# Tuning an antibody Fv against a PfkB domain protein

The starting design is an antibody Fv that sits against a mainly helical face of a carbohydrate kinase PfkB domain-containing protein. Every structure and every effect on binding described here comes from computation, not experiment.

Target sequence: MSQILHSDLPHFVAFGEALTDLIRIGPDRWRSGCGGSPWNVAVAMSSLGQLSAFGGAISRDPFGEEIWRSSQKAHLDMRFIQQLLRPPQLAVVREVDPTRYFFIGQDSADLHFHL

Starting design: VH: QVQLQQSGPGLVKPSGTLSLTCAVSGATLNDVSLLSWVRQSPGRGLEWIGGIFVNGMTFYSPSLKSRVTMSVDQPKNQFSLHLTSVTAADTAVYYCARHEKGSVYWGQGTLVTVSS VL: DIQLTQSPSSLSVSVGDRVTITCRASQAVHNAVAWYQQKPGKAPKLLLYAASILQSGVPSRFSGSGSGTDFTLTISSLQPEDFATYYCQHFGTSVFFGGGTKVEIK

Structure prediction before any mutation:
């Protein structure tokens, strides 16, 4: 078992944040999607044929669960993701031109990743 | 069943902008698919231009980064390439692609010629 | 940046032959190598990823091996539909392709 571990490891791990983008699509309507630059890098590596993982912390709520499911769909090695009882980080896109963001998630899970 | 259909002009004048669009059918664009452009010429072989996710995150080739812009139109299920300040060296067959682990789907290719 | 050197640049072979194509990276890329097949006038088709993992729907006569800097694509018994150009690819800070290996009928 222990001698197989390094042959089972991903060849790429992107460490950092994953977040939820909330994009306004109407006066009272919003669309969510998974994002975060390190998370997108990990997904890109997997899409292009590398054994890839995302290393970061996500929340234990519907937003964090969606990041978990999207990571599985992207075929990431899930062993480097920590699920914490902390708020999600939300990147809210209020305006498109110019694009204006603000963030919701004081002391969010992504800030508490332990290596 | 997933198909990528390219459109855009095949002739561009020097110093102009190359513009191509890729329409996806048989699947909706999602947050885990990398959408990309690649070109191929006899002198340069296959060359990655860049990739984009539906959230706007981009990964451009370093050699083309200053001249390339990609975008996604999620309602139309399309993504696009713009390459500015073209020269004869940009003459190539351009392919769009949708990457998802387990599948790569390609457009039909568009020969773009940069000529006066 | 990483350069991928494929060899040979072309092969003249017969149906049934064992074909071996090599790809050398200028620096270590672990197993982050994919192999593509391209027929004239068509887009490339993914054959293998992570150096040795066969893409779904690709015949088992295709196999890949290697790690670090030296990688090999093998066709155990060439079929008529396998005459094509083969490319290795690596993704790192950008995407890099090898120069290609054209497999032609003898």

Numbering runs sequentially along each chain rather than following an antibody scheme. Binder residues carry a heavy-chain or light-chain label; unlabelled residues belong to the target.

The heavy-chain loops cover the target helix from S37 to L48 and reach a second helix around S70. Target L48 is enclosed by heavy-chain L34, W48 and H99 and light-chain F91. The light chain also meets the target loops at H11, G49 and Q50. This design is the first running best.

## 1. Light-chain positions 31 and 95

The light chain changes N to D at position 31, where asparagine hydrogen-bonds to and packs against target H11, and V to L at position 95, where valine grazes L48.

Predicted affinity falls, and the starting design stays. The aspartate keeps both interactions with H11, while the leucine has no stable partner. These small differences do not clearly explain the decline.

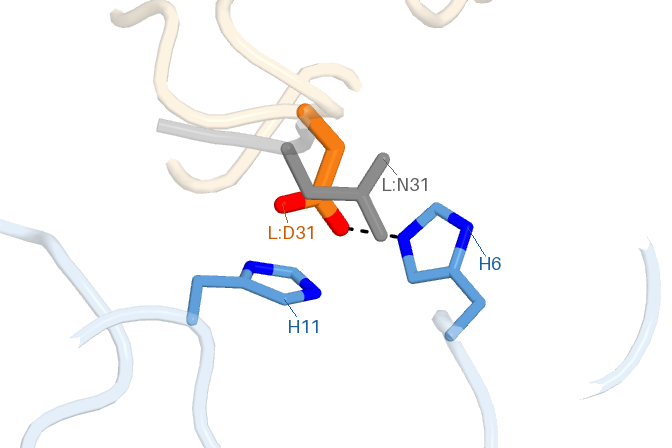
Light-chain N to D at position 31 near target H6 and H11, with the old side chain gray, the new one orange and target residues blue. Only one of the repeated predictions is pictured each time, with dashes for its possible hydrogen bonds; the text follows the consensus of the predictions, so the two can differ.

## 2. Heavy-chain position 99 and light-chain position 50

Heavy-chain H to Y at position 99 alters a CDR-H3 residue resting on target S47 and L48. Light-chain A to Y at position 50 replaces a slight contact with G49.

The variant underperforms in silico and is dropped. The heavy-chain tyrosine keeps the same partners, and the light-chain tyrosine hydrogen-bonds to H11 and packs against H11 and L51. However, light-chain N31 and Y49 lose their packing, suggesting that the added bulk displaces existing contacts.

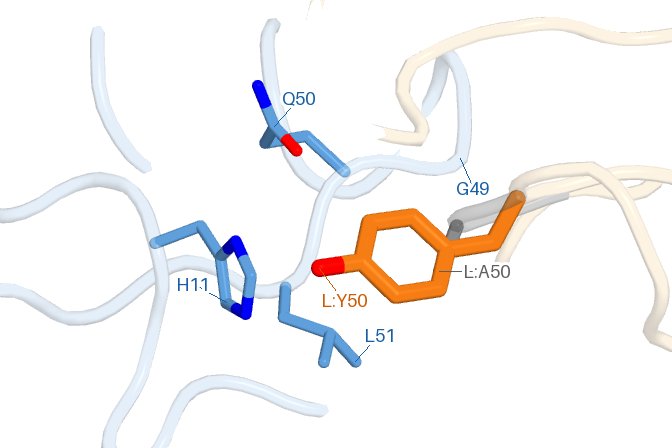
Light-chain A to Y at position 50, with target H11, G49, Q50 and L51.

## 3. Heavy-chain positions 31 and 55

The heavy chain takes D to T at position 31 and N to L at position 55. The aspartate hydrogen-bonds to target S70 and the C34 backbone, despite the like charge of nearby E66; the asparagine hydrogen-bonds to N40.

Predicted affinity falls sharply, so neither change is kept. No reliable pose emerges. Leucine's side chain cannot hydrogen-bond and threonine has less reach, so polar anchoring may be lost.

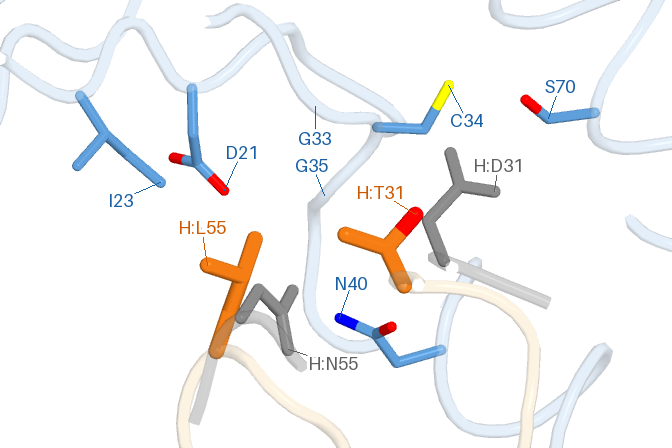
Heavy-chain D to T at position 31 and N to L at position 55, with target C34, N40 and S70.

## 4. Heavy-chain positions 34 and 59

Next come heavy-chain L to T at position 34, which touches target L48, and F to Q at position 59, which covers V41 and A44.

This variant underperforms badly in silico and is discarded. Its placement is uncertain, but two more polar side chains plausibly suit this nonpolar helix face poorly.

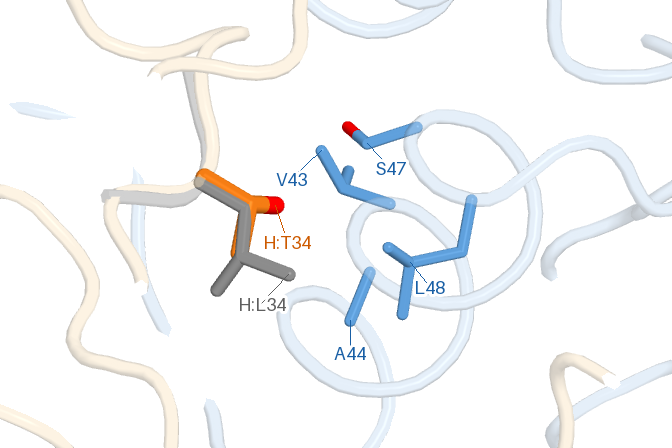
Heavy-chain L to T at position 34, laid onto the earlier pose near target A44, S47 and L48.

## 5. Heavy-chain positions 34 and 55

Heavy-chain L to I at position 34 reshapes the contact with target L48, while N to D at position 55 charges the hydrogen-bond partner of N40.

The result is a steep fall in predicted affinity, leaving the running best unchanged. With no dependable pose, the cause is unclear: isoleucine branches closer to the backbone, and aspartate lacks the amide's hydrogen-bond donor.

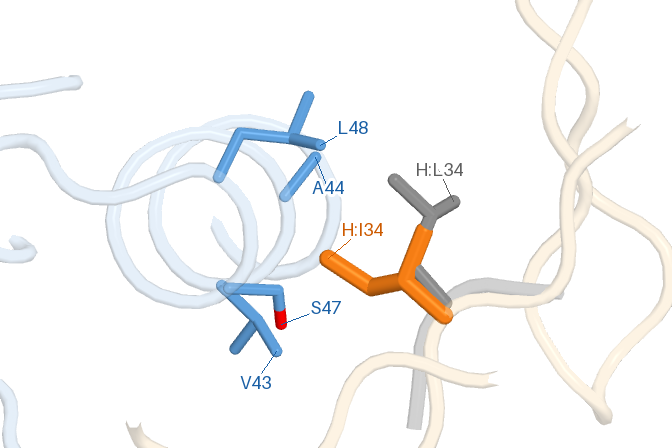
Heavy-chain L to I at position 34, laid onto the earlier pose near target V43, A44 and L48.

## 6. Heavy-chain position 28 and light-chain position 31

Heavy-chain T to E at position 28 changes a residue with no lasting target contact. Light-chain N to T at position 31 changes a partner of H11.

Predicted affinity rises, and the variant becomes the running best. The threonine preserves the hydrogen bond and packing with H11, the glutamate stays clear of the target, and heavy-chain N55 gains a hydrogen bond to D21. A subtle repositioning may be responsible, but neither change can be credited alone.

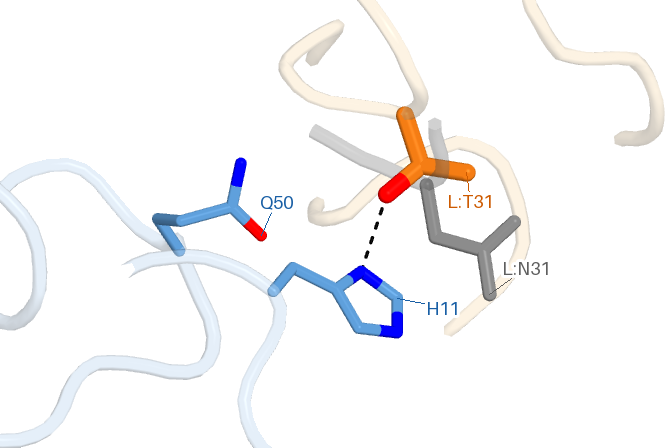
Light-chain N to T at position 31, with target H11 and Q50.

## 7. Heavy-chain position 34 and light-chain position 93

Heavy-chain L to F at position 34 enlarges a side chain touching target L48. Light-chain T to L at position 93 lies outside the stable contacts.

The variant outperforms the running best in silico and replaces it. The phenylalanine spans A44, S47 and L48, probably covering the helix more fully; the leucine finds no partner. Heavy-chain V32 gains W39, and heavy-chain G102 forms a backbone hydrogen bond with S47. In exchange, heavy-chain V32 loses its bond to S47, heavy-chain N55 its bond to D21, and heavy-chain W48 its contact with L48.

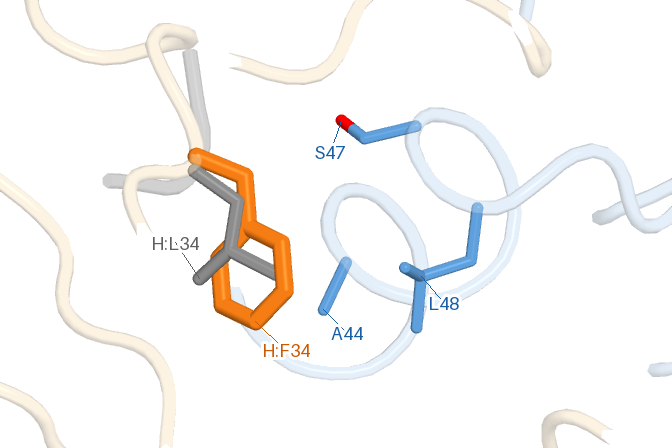
Heavy-chain L to F at position 34, with target A44, S47 and L48.

## 8. Heavy-chain positions 31 and 53

Heavy-chain D to Y at position 31 replaces the partner of target C34 and S70. Heavy-chain F to L at position 53 replaces a ring lying on N40, V43 and A44.

Predicted affinity falls a long way, and both are rejected. The tyrosine only packs against C34, the leucine reaches only N40, and heavy-chain M57 leaves S37. Losing hydrogen bonds and packing together is the likely cost.

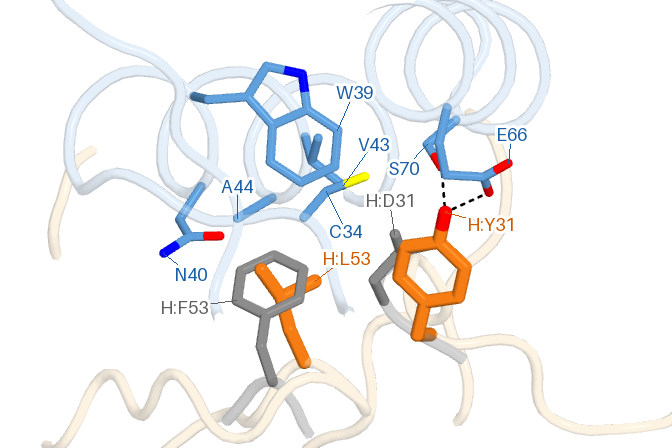
Heavy-chain D to Y at position 31 and F to L at position 53, with target C34, N40, V43 and S70.

## 9. Heavy-chain position 31 and light-chain position 92

Heavy-chain D to Y at position 31 again replaces the partner of target C34 and S70, now with light-chain G to D at position 92, which skims M45.

The pair underperforms in silico and is set aside. The tyrosine rests on G33, and the new aspartate has no steady partner. Light-chain F91 trades G49 and Q50 for A44, while light-chain A50 gains a backbone bond to G49. Both tyrosine variants lose the original aspartate's hydrogen bonds, a plausible shared weakness.

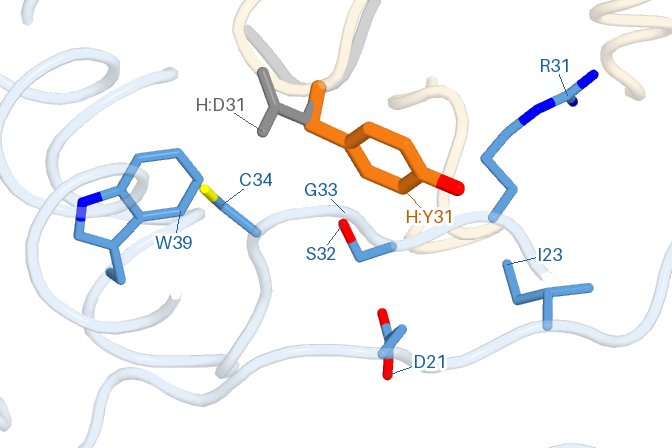
Heavy-chain D to Y at position 31, with target G33, C34 and W39.

## 10. Heavy-chain positions 34 and 57

Heavy-chain F to L at position 34 shrinks the residue covering target A44, S47 and L48. Heavy-chain M to E at position 57 alters one lying against S37 and N40.

A large fall in predicted affinity rules the variant out. No trustworthy pose is found; reduced coverage and a charge at a packing position could both contribute.

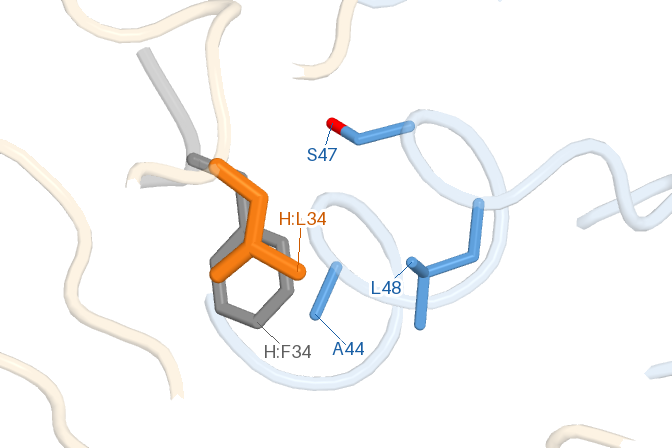
Heavy-chain F to L at position 34, laid onto the earlier pose near target A44, S47 and L48.

## 11. Heavy-chain position 102 and light-chain position 32

Heavy-chain G to N at position 102 changes a residue whose backbone bonds to target S47. Light-chain A to T at position 32 enlarges one that brushes Q50.

Predicted affinity falls, so the running best stands. The threonine packs against Q50, but the asparagine loses hold of the target. Glycine's flexibility may be what lets this loop approach S47.

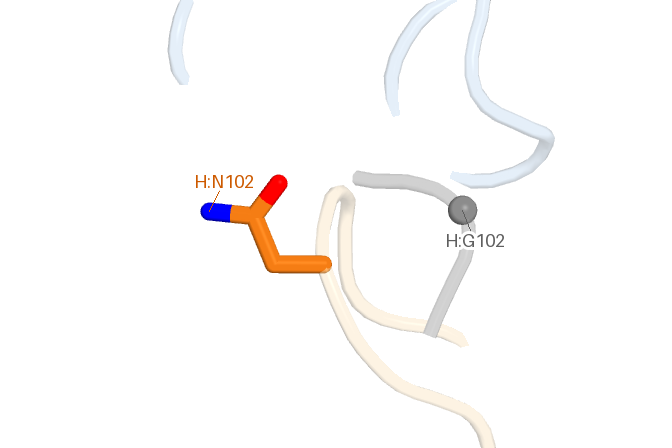
Heavy-chain G to N at position 102, with the old binder laid onto the new pose and no target residue close enough to draw.

## 12. Heavy-chain positions 57 and 101

The heavy chain changes M to S at position 57, beside target S37 and N40, and K to F at position 101, which touches H75 and bonds backbone to backbone with S47.

In silico the variant underperforms severely and is not retained. Its pose is unresolved. Serine offers less packing surface, and a rigid ring may fit poorly where flexible lysine lay.

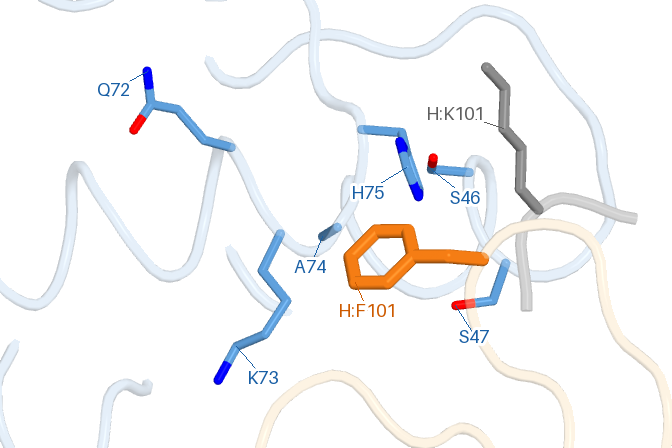
Heavy-chain K to F at position 101, laid onto the earlier pose near target S47 and H75.

## 13. Heavy-chain position 53 and light-chain position 49

Heavy-chain F to I at position 53 trims the side chain on target N40, V43 and A44. Light-chain Y to R at position 49 changes a framework residue packed against G49.

Predicted affinity rises, making this the running best. The isoleucine keeps N40 and V43, and the arginine adds a hydrogen bond to the G49 backbone. Heavy-chain D31 leaves C34 and forms a salt bridge with K73, heavy-chain N55 takes over the C34 backbone, and heavy-chain E100 bonds to H75. This richer polar network probably outweighs lost packing, including that of heavy-chain M57 on S37.

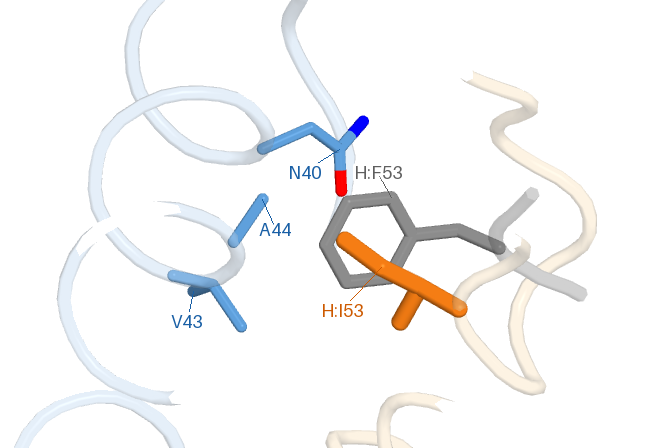
Heavy-chain F to I at position 53, with target N40, V43 and A44.

## 14. Light-chain positions 50 and 91

The light chain takes A to D at position 50, loosely adjoining target H11, G49 and Q50, and F to T at position 91, which covers M45, L48, G49 and Q50.

Predicted affinity is essentially unchanged, and the running best stays. The aspartate bonds to H11 and the threonine makes a backbone hydrogen bond with Q50. These gains appear to offset the missing ring and the loss of light-chain T31's contacts with H11 and Q50.

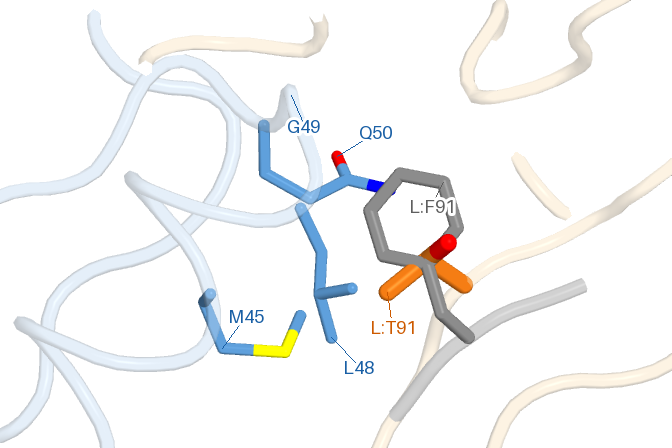
Light-chain F to T at position 91, with target M45, L48, G49 and Q50.

## 15. Heavy-chain position 101 and light-chain position 31

Heavy-chain K to F at position 101 replaces the partner of target S47 and H75. Light-chain T to N at position 31 replaces the partner of H11 and Q50.

The variant underperforms by a wide margin in silico and is dropped. H75 packing and the H11 contacts survive, but the hydrogen bonds to S47 and Q50 vanish, as does heavy-chain E100's bond to H75. Light-chain I53 and F91 also lose packing. The ring may disturb CDR-H3, though its effect is not isolated.

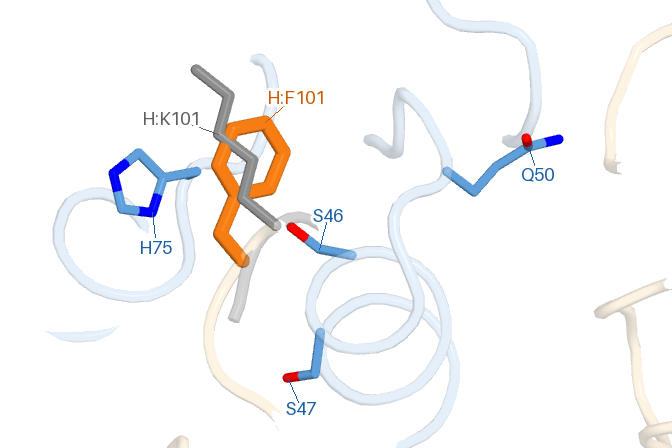
Heavy-chain K to F at position 101, with target S47, Q50 and H75.

## 16. Heavy-chain positions 32 and 34

Heavy-chain V to N at position 32 alters a residue nestled among target W39, S70, K73 and A74. Heavy-chain F to L at position 34 alters the cover over A44, S47 and L48.

Predicted affinity falls steeply, and neither is adopted. The asparagine makes only glancing contacts, the leucine packs against L48 alone despite a backbone bond to S47, and the K73 salt bridge disappears. Thinner nonpolar packing probably loosens CDR-H1.

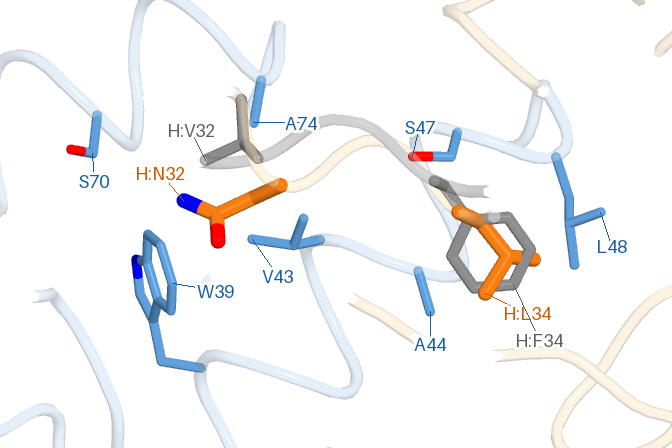
Heavy-chain V to N at position 32 and F to L at position 34, with target W39, A44, L48 and S70.

## 17. Heavy-chain positions 30 and 100

Heavy-chain N to T at position 30 changes a marginal contact with target K73, and E to Y at position 100 changes the hydrogen-bond partner of H75.

The variant heavily underperforms in silico, so the running best remains. The threonine has no stable contact, and the tyrosine merely grazes S47 and K73. Despite small gains elsewhere, the H75 bond, the K73 salt bridge and some packing on W39 and S47 are lost, suggesting that these contacts support one another.

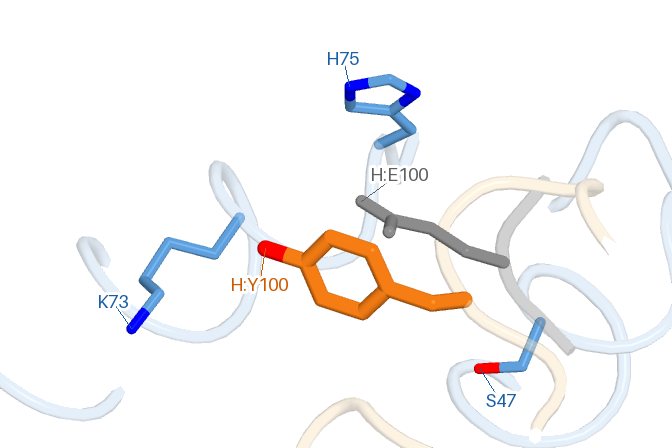
Heavy-chain E to Y at position 100, with target S47, K73 and H75.

## What the predictions favor

The best design is variant 13, with a confidently modelled interface and predicted affinity far above the start. It carries heavy-chain E28, F34 and I53 and light-chain T31, R49 and L93.

Final design: VH: QVQLQQSGPGLVKPSGTLSLTCAVSGAELNDVSFLSWVRQSPGRGLEWIGGIIVNGMTFYSPSLKSRVTMSVDQPKNQFSLHLTSVTAADTAVYYCARHEKGSVYWGQGTLVTVSS VL: DIQLTQSPSSLSVSVGDRVTITCRASQAVHTAVAWYQQKPGKAPKLLLRAASILQSGVPSRFSGSGSGTDFTLTISSLQPEDFATYYCQHFGLSVFFGGGTKVEIK

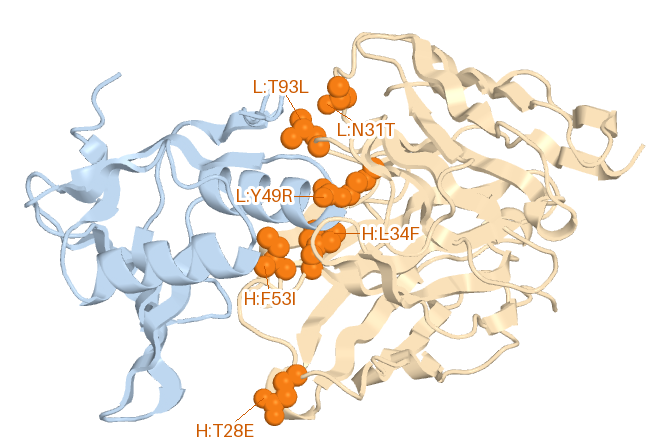
The final complex, with the target pale blue, the binder pale orange and side chains differing from the start as orange spheres.

Because changes come in pairs, individual preferences are inferences. The predictions favor nonpolar coverage of the target helix from W39 to L48: a compact residue at heavy-chain 32, an aromatic ring at 34, and hydrophobic side chains at 53, 57 and 59. Light-chain F91 extends this cover, though it can be exchanged alongside a compensating polar contact.

Around that core, they favor hydrogen-bonding and charged partners: heavy-chain D31 for S70 and K73, heavy-chain N55 for C34 and N40, heavy-chain E100 for H75, light-chain T31 for H11 and Q50, and light-chain R49 for the G49 backbone. Heavy-chain K101 and G102 hold the CDR-H3 backbone against S47.

The modelled results argue against polar replacements in the heavy-chain core, bulky aromatics at heavy-chain 31, 100 or 101, and enlarging heavy-chain G102.